Researcher: What surface does this minibinder cover on the Holliday junction resolvase RecU?

The target is: MSYANRGKWLESVITHVNQIYEMNNKAIIRKVPTDINYNTRTGKAFFKAKGMVDFVGISNGKMIAFDAKNTKGKSIPFNNIQPHQVDYLQKIKAHGGAAFLLIYFERYQELYALDIDEYVGLEETLDRKSIPYSYFENIEPVQSRNGIAFDYLDIM

The starting binder is: DEDDEDDDDLEALAKALKSFEEFLKEMREEYKKKEDKGDEEEKEDDKEYLEFFEEIYEEMKELYNKRKAQKEKKQ

This is the structural model for those sequences.
């Protein structure tokens, strides 16, 4: 599998996990189109890079929203998440929802959930342009449970 | 004297629906502000996102109504 397909791999895994959540009545989660959209009235393709969150839905009485990011390195750059995506995630939290980032470290084959307010706090306090993997060493990665490879809603 | 778990699920779904409805109201208000400013390309993009979130909201409402109807049949 090429490196270009690893972002599609993580999205595919999350989509599969979301299908299991829906079959088990645990959650309804949908992928928001964020890369290229077609306007069906005009037939034009355009970027929605200023768009929304990657995934949105409901679980356990709350709105759920998150972005999924990969990194090949030992850190996750702050500029990998757009300010408009952060704004929407924070709006969902303001309405009583859960909003976070799912961060996959390819080097370590580990997935972490990071609350959006904690992410913003790190951007404000770290004298860096990225969050180092060492920050996550004291956080339990998303676990595999009950036949689900990345049971990311277990953090809720 | 534990309540039925179906009651808890229905209440949880209703709470999520209300939160989602309030979020949608905010998105509609923001869309209306951009419409007043006359930025046609940004308005079209925001309209498509708003329509998508409204579709998800309608799916959740249908699920709520189905579960509520099933619970009423069990009574």
């Amino acid at each position: 599998m090429s490196y270009a397909n690893r972002g599609k791999w993580l999205e595919s895994v999350i989509t599969h996990v979301n299908q299991i959540y829906e079959m088990n009545n645990k959650a309804i989660i949908r992928k928001v189109p964020t890369d290229i959209n077609y306007n069906t009235r005009t037939g034009k393709a355009f970027f929605k890079a200023k768009g929304m969150v990657d995934f949105v839905g409901i679980s356990n009485g709350k709105m759920i929203a998150f972005d999924a990011k990969n990194t090949k390195g030992k850190s996750i750059p702050f500029n990998n998440i757009q300010p408009h995506q952060v704004d929407y995630l924070q709006k969902i939290k303001a309405h009583g929802g859960a909003a976070f980032l799912l961060i996959y470290f390819e080097r370590y084959q580990e997935l972490y959930a990071l609350d959006i307010d904690e992410y913003v706090g790190l951007e404000e306090t770290l004298d860096r342009k990225s969050i180092p993997y060492s920050y996550f060493e004291n956080i339990e990665p998303v676990q595999s449970r009950n036949g689900i490879a990345f049971d990311y809603l277990d953090i809720m | 004297d534990e309540d039925d778990e179906d009651d808890d699920d229905l209440e949880a779904l209703a709470k999520a629906l209300k939160s989602f409805e309030e979020f949608l109201k905010e998105m509609r208000e923001e869309y209306k502000k951009k419409e007043d400013k006359g930025d046609e390309e940004e308005k079209e993009d925001d309209k498509e996102y708003l329509e998508f979130f409204e579709e998800i909201y309608e799916e959740m409402k249908e699920l709520y109504n189905k579960r509520k109807a099933q619970k009423e049949k069990k009574q």

Modeller: Two binder helices cover a hydrophobic patch formed by the target's strand residues Ile28, Val56, Ile58 and Met63. They also reach its Arg30, loop residues Val32, Pro33 and Met52, and a helix carrying Lys91 and His95. All structures and binding outcomes here are computed, not measured.

Researcher: The starting design is the current lead. What happens with binder edits L13V, M27F and M60E?

Modeller: Leu13 and Met60 both rest on target Ile58, while Met27 grazes target Met52 and Tyr88. This variant is expected to be a far weaker binder, and has no reliable placement. Shrinking one partner of Ile58 and charging another may spoil the hydrophobic packing.

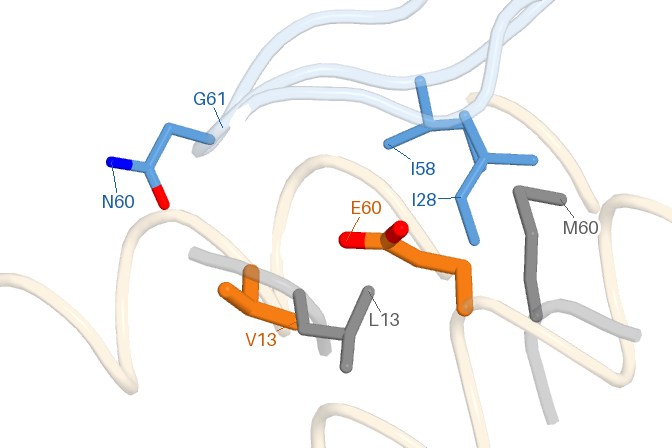
M60E and L13V near target Ile28 and Ile58, with old side chains gray, new ones orange and target residues blue. These views use one predicted model apiece and draw its polar contacts as dashes; the description keeps to bonds found in a majority of the models.

Researcher: What about S19Y, Y49E and M60Y?

Modeller: Ser19 hydrogen-bonds to the backbone of target His95, and Met60 meets target Ile58. Tyr49 lies against target Val32, Lys48 and Met52 and bonds to Pro33's backbone. The variant underperforms in silico. Its docking is uncertain, so lost aromatic packing is only one possible cause.

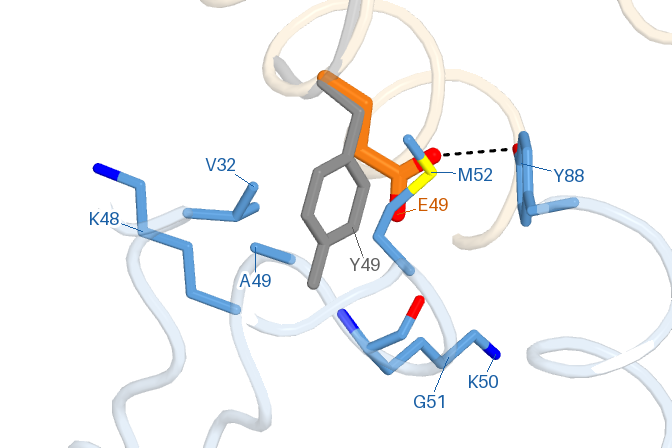
Y49E near target Val32, Lys48 and Met52.

Researcher: And A12L with E59R?

Modeller: Ala12 skims target Asn60 and Gly61, and Glu59 forms a salt bridge with target Arg30. The pair is expected to hurt. No clear arrangement emerges, but an arginine facing Arg30 plausibly turns attraction into repulsion.

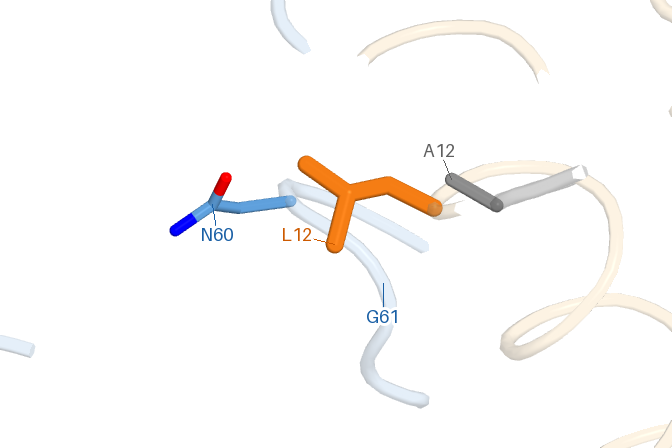
A12L beside target Asn60 and Gly61.

Researcher: How do F23L, E48N and Y49W fare?

Modeller: Phe23 nestles among target Met63, Lys91, Ile92 and His95. Glu48 brushes target Phe46, and Tyr49 holds the loop contacts already described. This is expected to be a weaker binder. Resizing both aromatics may disturb the fit, though there is no dependable pose to show it.

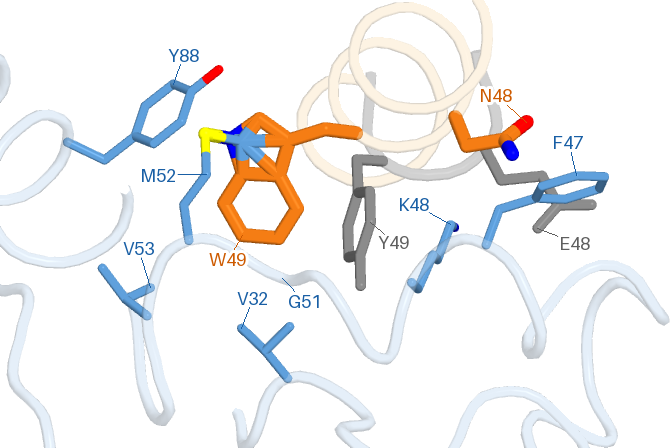
Y49W and E48N near target Val32, Lys48 and Met52.

Researcher: What do A12R and F53Y do?

Modeller: Ala12 sits at the edge of the target's Asn60 loop, and Phe53 contacts target Met52 and Val56. Predicted binding is about unchanged. Arg12 lies against target Asn60 and Gly61, while Tyr53 keeps only Val56, so gain and loss may cancel.

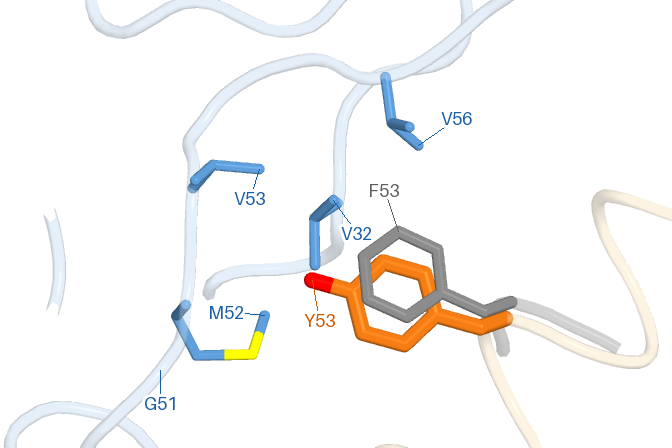
F53Y near target Met52 and Val56.

Researcher: And D45G with F52W?

Modeller: On the second helix, Asp45 grazes target Phe47 and Lys48, and Phe52 covers target Val32 and Pro33. The variant outperforms in silico and becomes the current lead. Trp52 retains both partners and adds target Arg30, Lys31 and Val56. Gly45 only brushes target Asn37, and binder Phe23 loses target Lys91. The broader indole ring, spanning loop and strands, is a plausible reason, though neither edit is isolated.

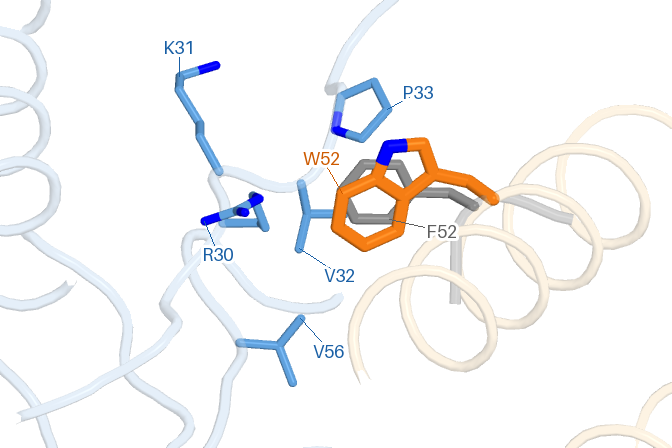
F52W among target Arg30, Lys31, Val32, Pro33 and Val56.

Researcher: From that lead, what about Y49Q and R67Q?

Modeller: Tyr49 now touches target Val32 and Met52, and Arg67 hydrogen-bonds to target Asn25. These edits are expected to hurt. Gln67 keeps that bond, and Gln49 trades Val32 for a hydrogen bond with target Tyr88. The binder shifts, parting Trp52 from target Arg30 and Lys31 and breaking Ser19's bond to target His95, which may outweigh the gains.

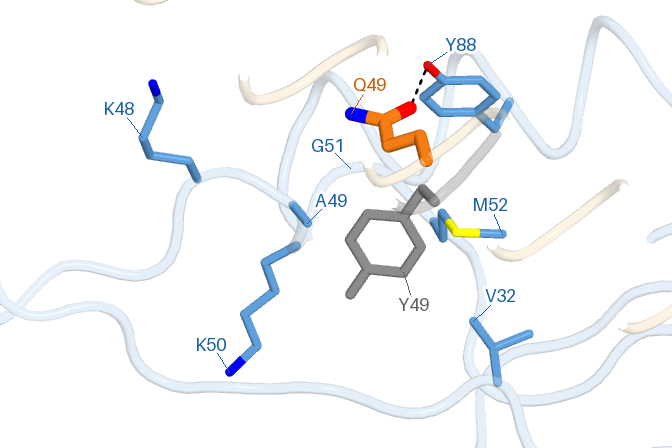
Y49Q near target Val32, Met52 and Tyr88.

Researcher: What comes of F23L with G45V?

Modeller: Phe23 presses against target Met63, Tyr88, Ile92 and His95, while Gly45 hardly reaches target Asn37. In silico, the variant underperforms. Leu23 picks up target Lys91 but loses Tyr88 and Ile92, Val45 finds no lasting partner, and binder Ser19 loses its hydrogen bond. Leucine may be too small for this site.

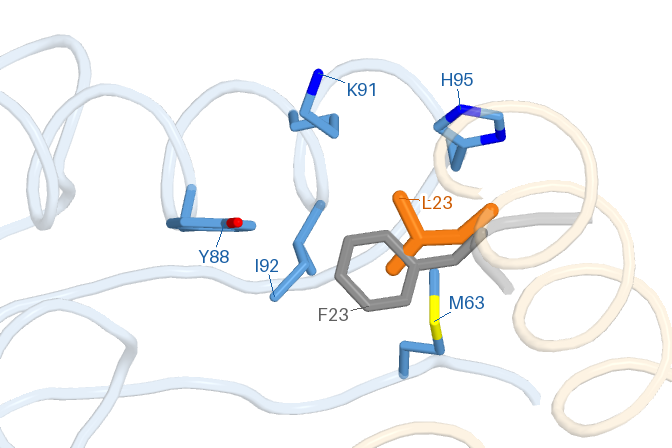
F23L among target Met63, Tyr88, Ile92 and His95.

Researcher: And A12N with A16M?

Modeller: Ala12 touches target Asn60, and Ala16 tucks against target Ile58, Gly61 and Lys62. A much weaker binder is expected, with no settled placement. Methionine may not fit where the helix passes so near the target.

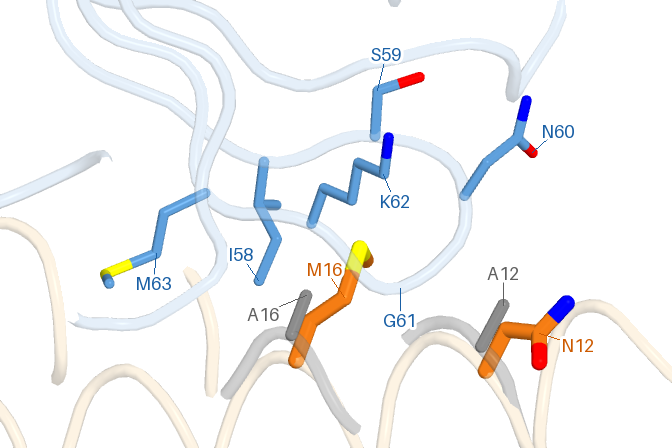
A16M and A12N near target Ile58, Asn60 and Gly61.

Researcher: How about A12S, A16L and S19F?

Modeller: The alanines have those same partners, and Ser19 touches target Met63 while bonding to target His95's backbone. Together the edits are expected to hurt badly. The geometry is unresolved, but crowding at binder positions 16 and 19 could be responsible.

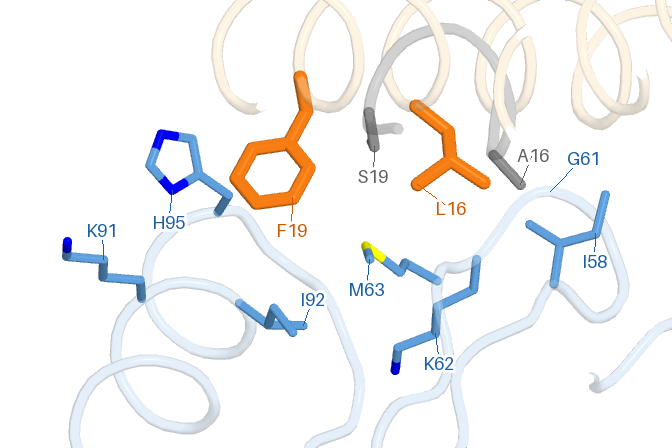
A16L and S19F near target Ile58, Met63 and His95.

Researcher: What about F23P and E26Q?

Modeller: Phe23 sits between target Met63 and the neighbouring helix, where Glu26 hydrogen-bonds to target His95. This variant underperforms severely in silico and cannot be placed reliably. Proline removes the aromatic ring and probably distorts the binder's first helix.

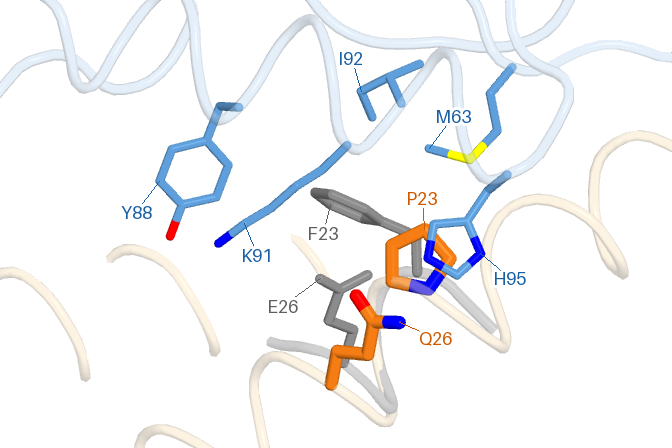
F23P and E26Q, laid onto the earlier design's pose, near target Met63 and His95.

Researcher: And A16G with L63I?

Modeller: Ala16 meets target Ile58, Gly61 and Lys62, and Leu63 rests on target Ile28. The variant is expected to be a far stronger binder and becomes the current lead. Ile63 keeps Ile28, while Gly16 makes only glancing contact. Binder Leu13 gains target Ile28, and binder Ser19 reaches target Lys62 and moves its hydrogen bond from His95 to the backbone of target Met63. Removing a methyl group may let the helix settle closer, consistent with the bulkier variants at 16, although L63I could contribute.

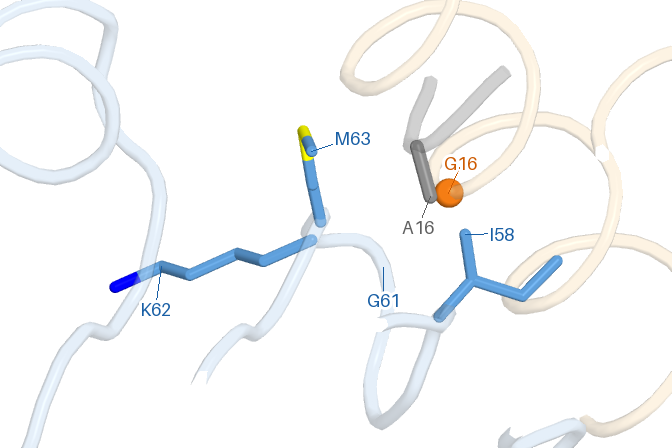
A16G beside target Ile58, Gly61, Lys62 and Met63.

Researcher: What follows from Y49H and I56E?

Modeller: Tyr49 leans on target Met52, and Ile56 on target Arg30. The pair is expected to make little difference. His49 keeps Met52, adds target Ala49 and bonds to target Tyr88, while Glu56 forms a salt bridge with Arg30. The cost of stripping water from polar groups may offset those bonds.

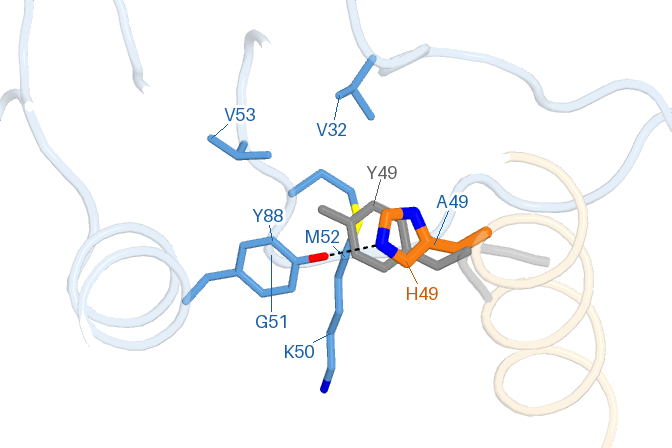
Y49H near target Ala49, Met52 and Tyr88.

Researcher: And E42R with E44D?

Modeller: Glu42 grazes target Lys50, and Glu44 has no regular partner. The variant matches the current lead in silico. Neither new residue engages the target steadily, which probably explains this, though binder Phe20 loses target Val56.

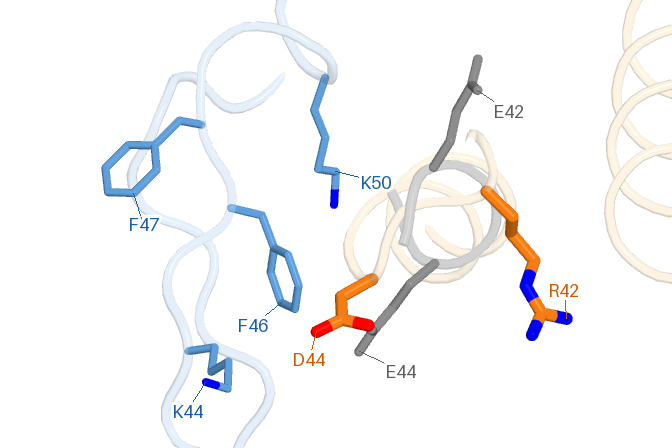
E44D and E42R near target Lys44, Phe47 and Lys50.

Researcher: How do S19G and E26F fare?

Modeller: Ser19 contacts target Lys62 and bonds to target Met63, while Glu26 rests against target His95. Expected binding stays level. Phe26 covers target Lys91 and His95, but Gly19 loses the hydrogen bond, and binder Glu30 loses its salt bridge with Lys91. Added packing, here and elsewhere, may balance the lost bonds.

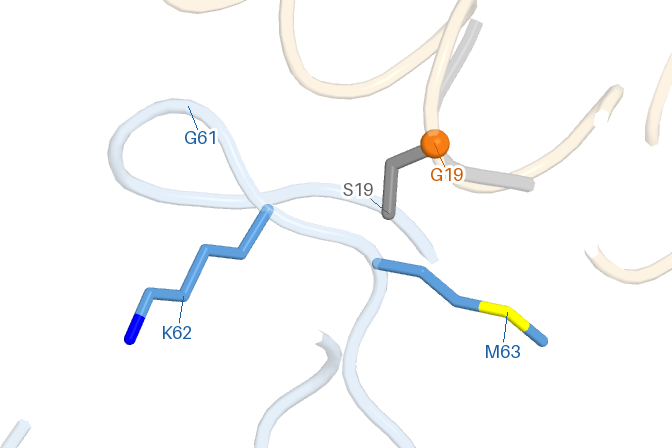
S19G beside target Gly61, Lys62 and Met63.

Researcher: What about E26F with F53L and E55D?

Modeller: Glu26 touches target His95, Phe53 touches target Val56, and Glu55 has no stable contact. This combination is expected to help, and is carried forward as the current lead. Phe26 again covers Lys91 and His95, Leu53 makes only light contact, and Asp55 stays free. Binder Tyr49 gains a hydrogen bond to target Tyr88, while binder Phe20 loses Val56 and the Glu30 bridge goes. An aromatic ring suits histidine and lysine's hydrocarbon stem, and may pay off with Ser19 retained, but the three edits cannot be separated.

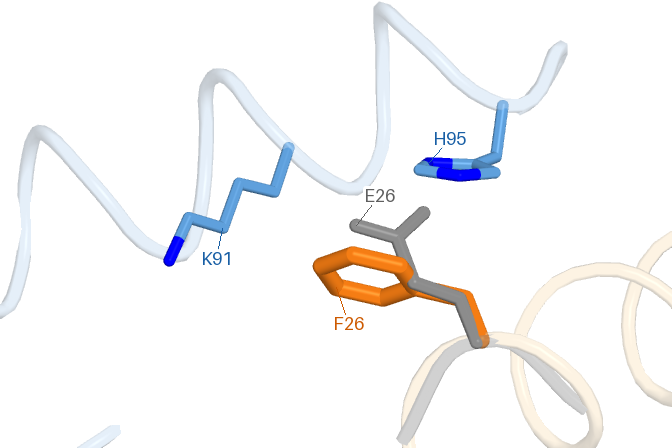
E26F beside target Lys91 and His95.

Researcher: And Y49H with Q70A?

Modeller: Tyr49 contacts target Val32, Met52 and Tyr88, and Gln70 has no steady partner. No real change is predicted. His49 loses Val32 but preserves Met52 and the Tyr88 hydrogen bond, apparently enough to stand in for tyrosine. Ala70 remains unengaged.

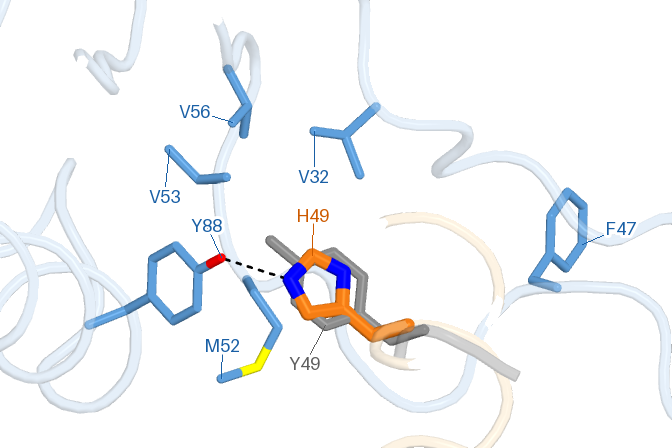
Y49H near target Val32, Met52 and Tyr88.

Researcher: What do Y49H and I56E do on this lead?

Modeller: Tyr49 has those same contacts, and Ile56 lies against target Arg30. Performance in silico is about equal. His49 keeps the bond to target Tyr88 and Glu56 pairs with Arg30, but binder Phe23 loses target His95 and binder Met27 loses Tyr88, possibly cancelling any benefit.

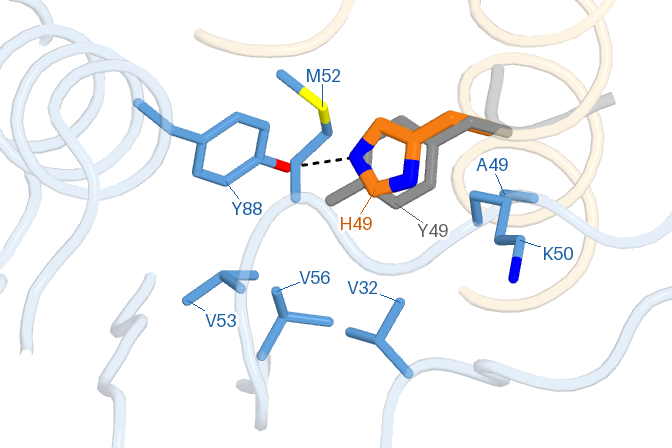
Y49H near target Ala49, Met52 and Tyr88.

Researcher: Which design is best overall?

Modeller: The one carrying A16G, E26F, D45G, F52W, F53L, E55D and L63I. It is expected to be a far stronger binder than the start, and its interface is modelled with confidence.

Its sequence is: DEDDEDDDDLEALAKGLKSFEEFLKFMREEYKKKEDKGDEEEKEGDKEYLEWLEDIYEEMKEIYNKRKAQKEKKQ

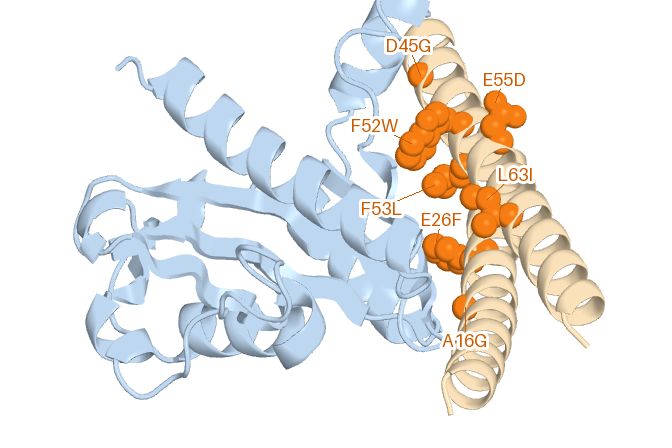
The final complex, with the target pale blue, the binder pale orange and side chains that differ from the start as orange spheres.

Researcher: So what does this target want from a binder?

Modeller: The predictions favor hydrophobic cover for target Ile28, Ile58 and Met63, supplied by binder Leu13, Leu17, Phe20, Met60 and Ile63. On the first helix they favor glycine at 16, a small hydrogen-bonding residue at 19, and aromatics at 23 and 26 against the target's Lys91 and His95. On the second they favor tryptophan at 52, tyrosine or histidine at 49 to bond with target Tyr88, and an acid at 59 facing target Arg30. Binder positions 42, 44 and 70 appear tolerant.

They argue against bulk at binder position 16, leucine or proline at 23, glutamate, glutamine or tryptophan at 49, positive charge at 59 and an acid at 60. Because the edits come in groups, each of these preferences is an inference.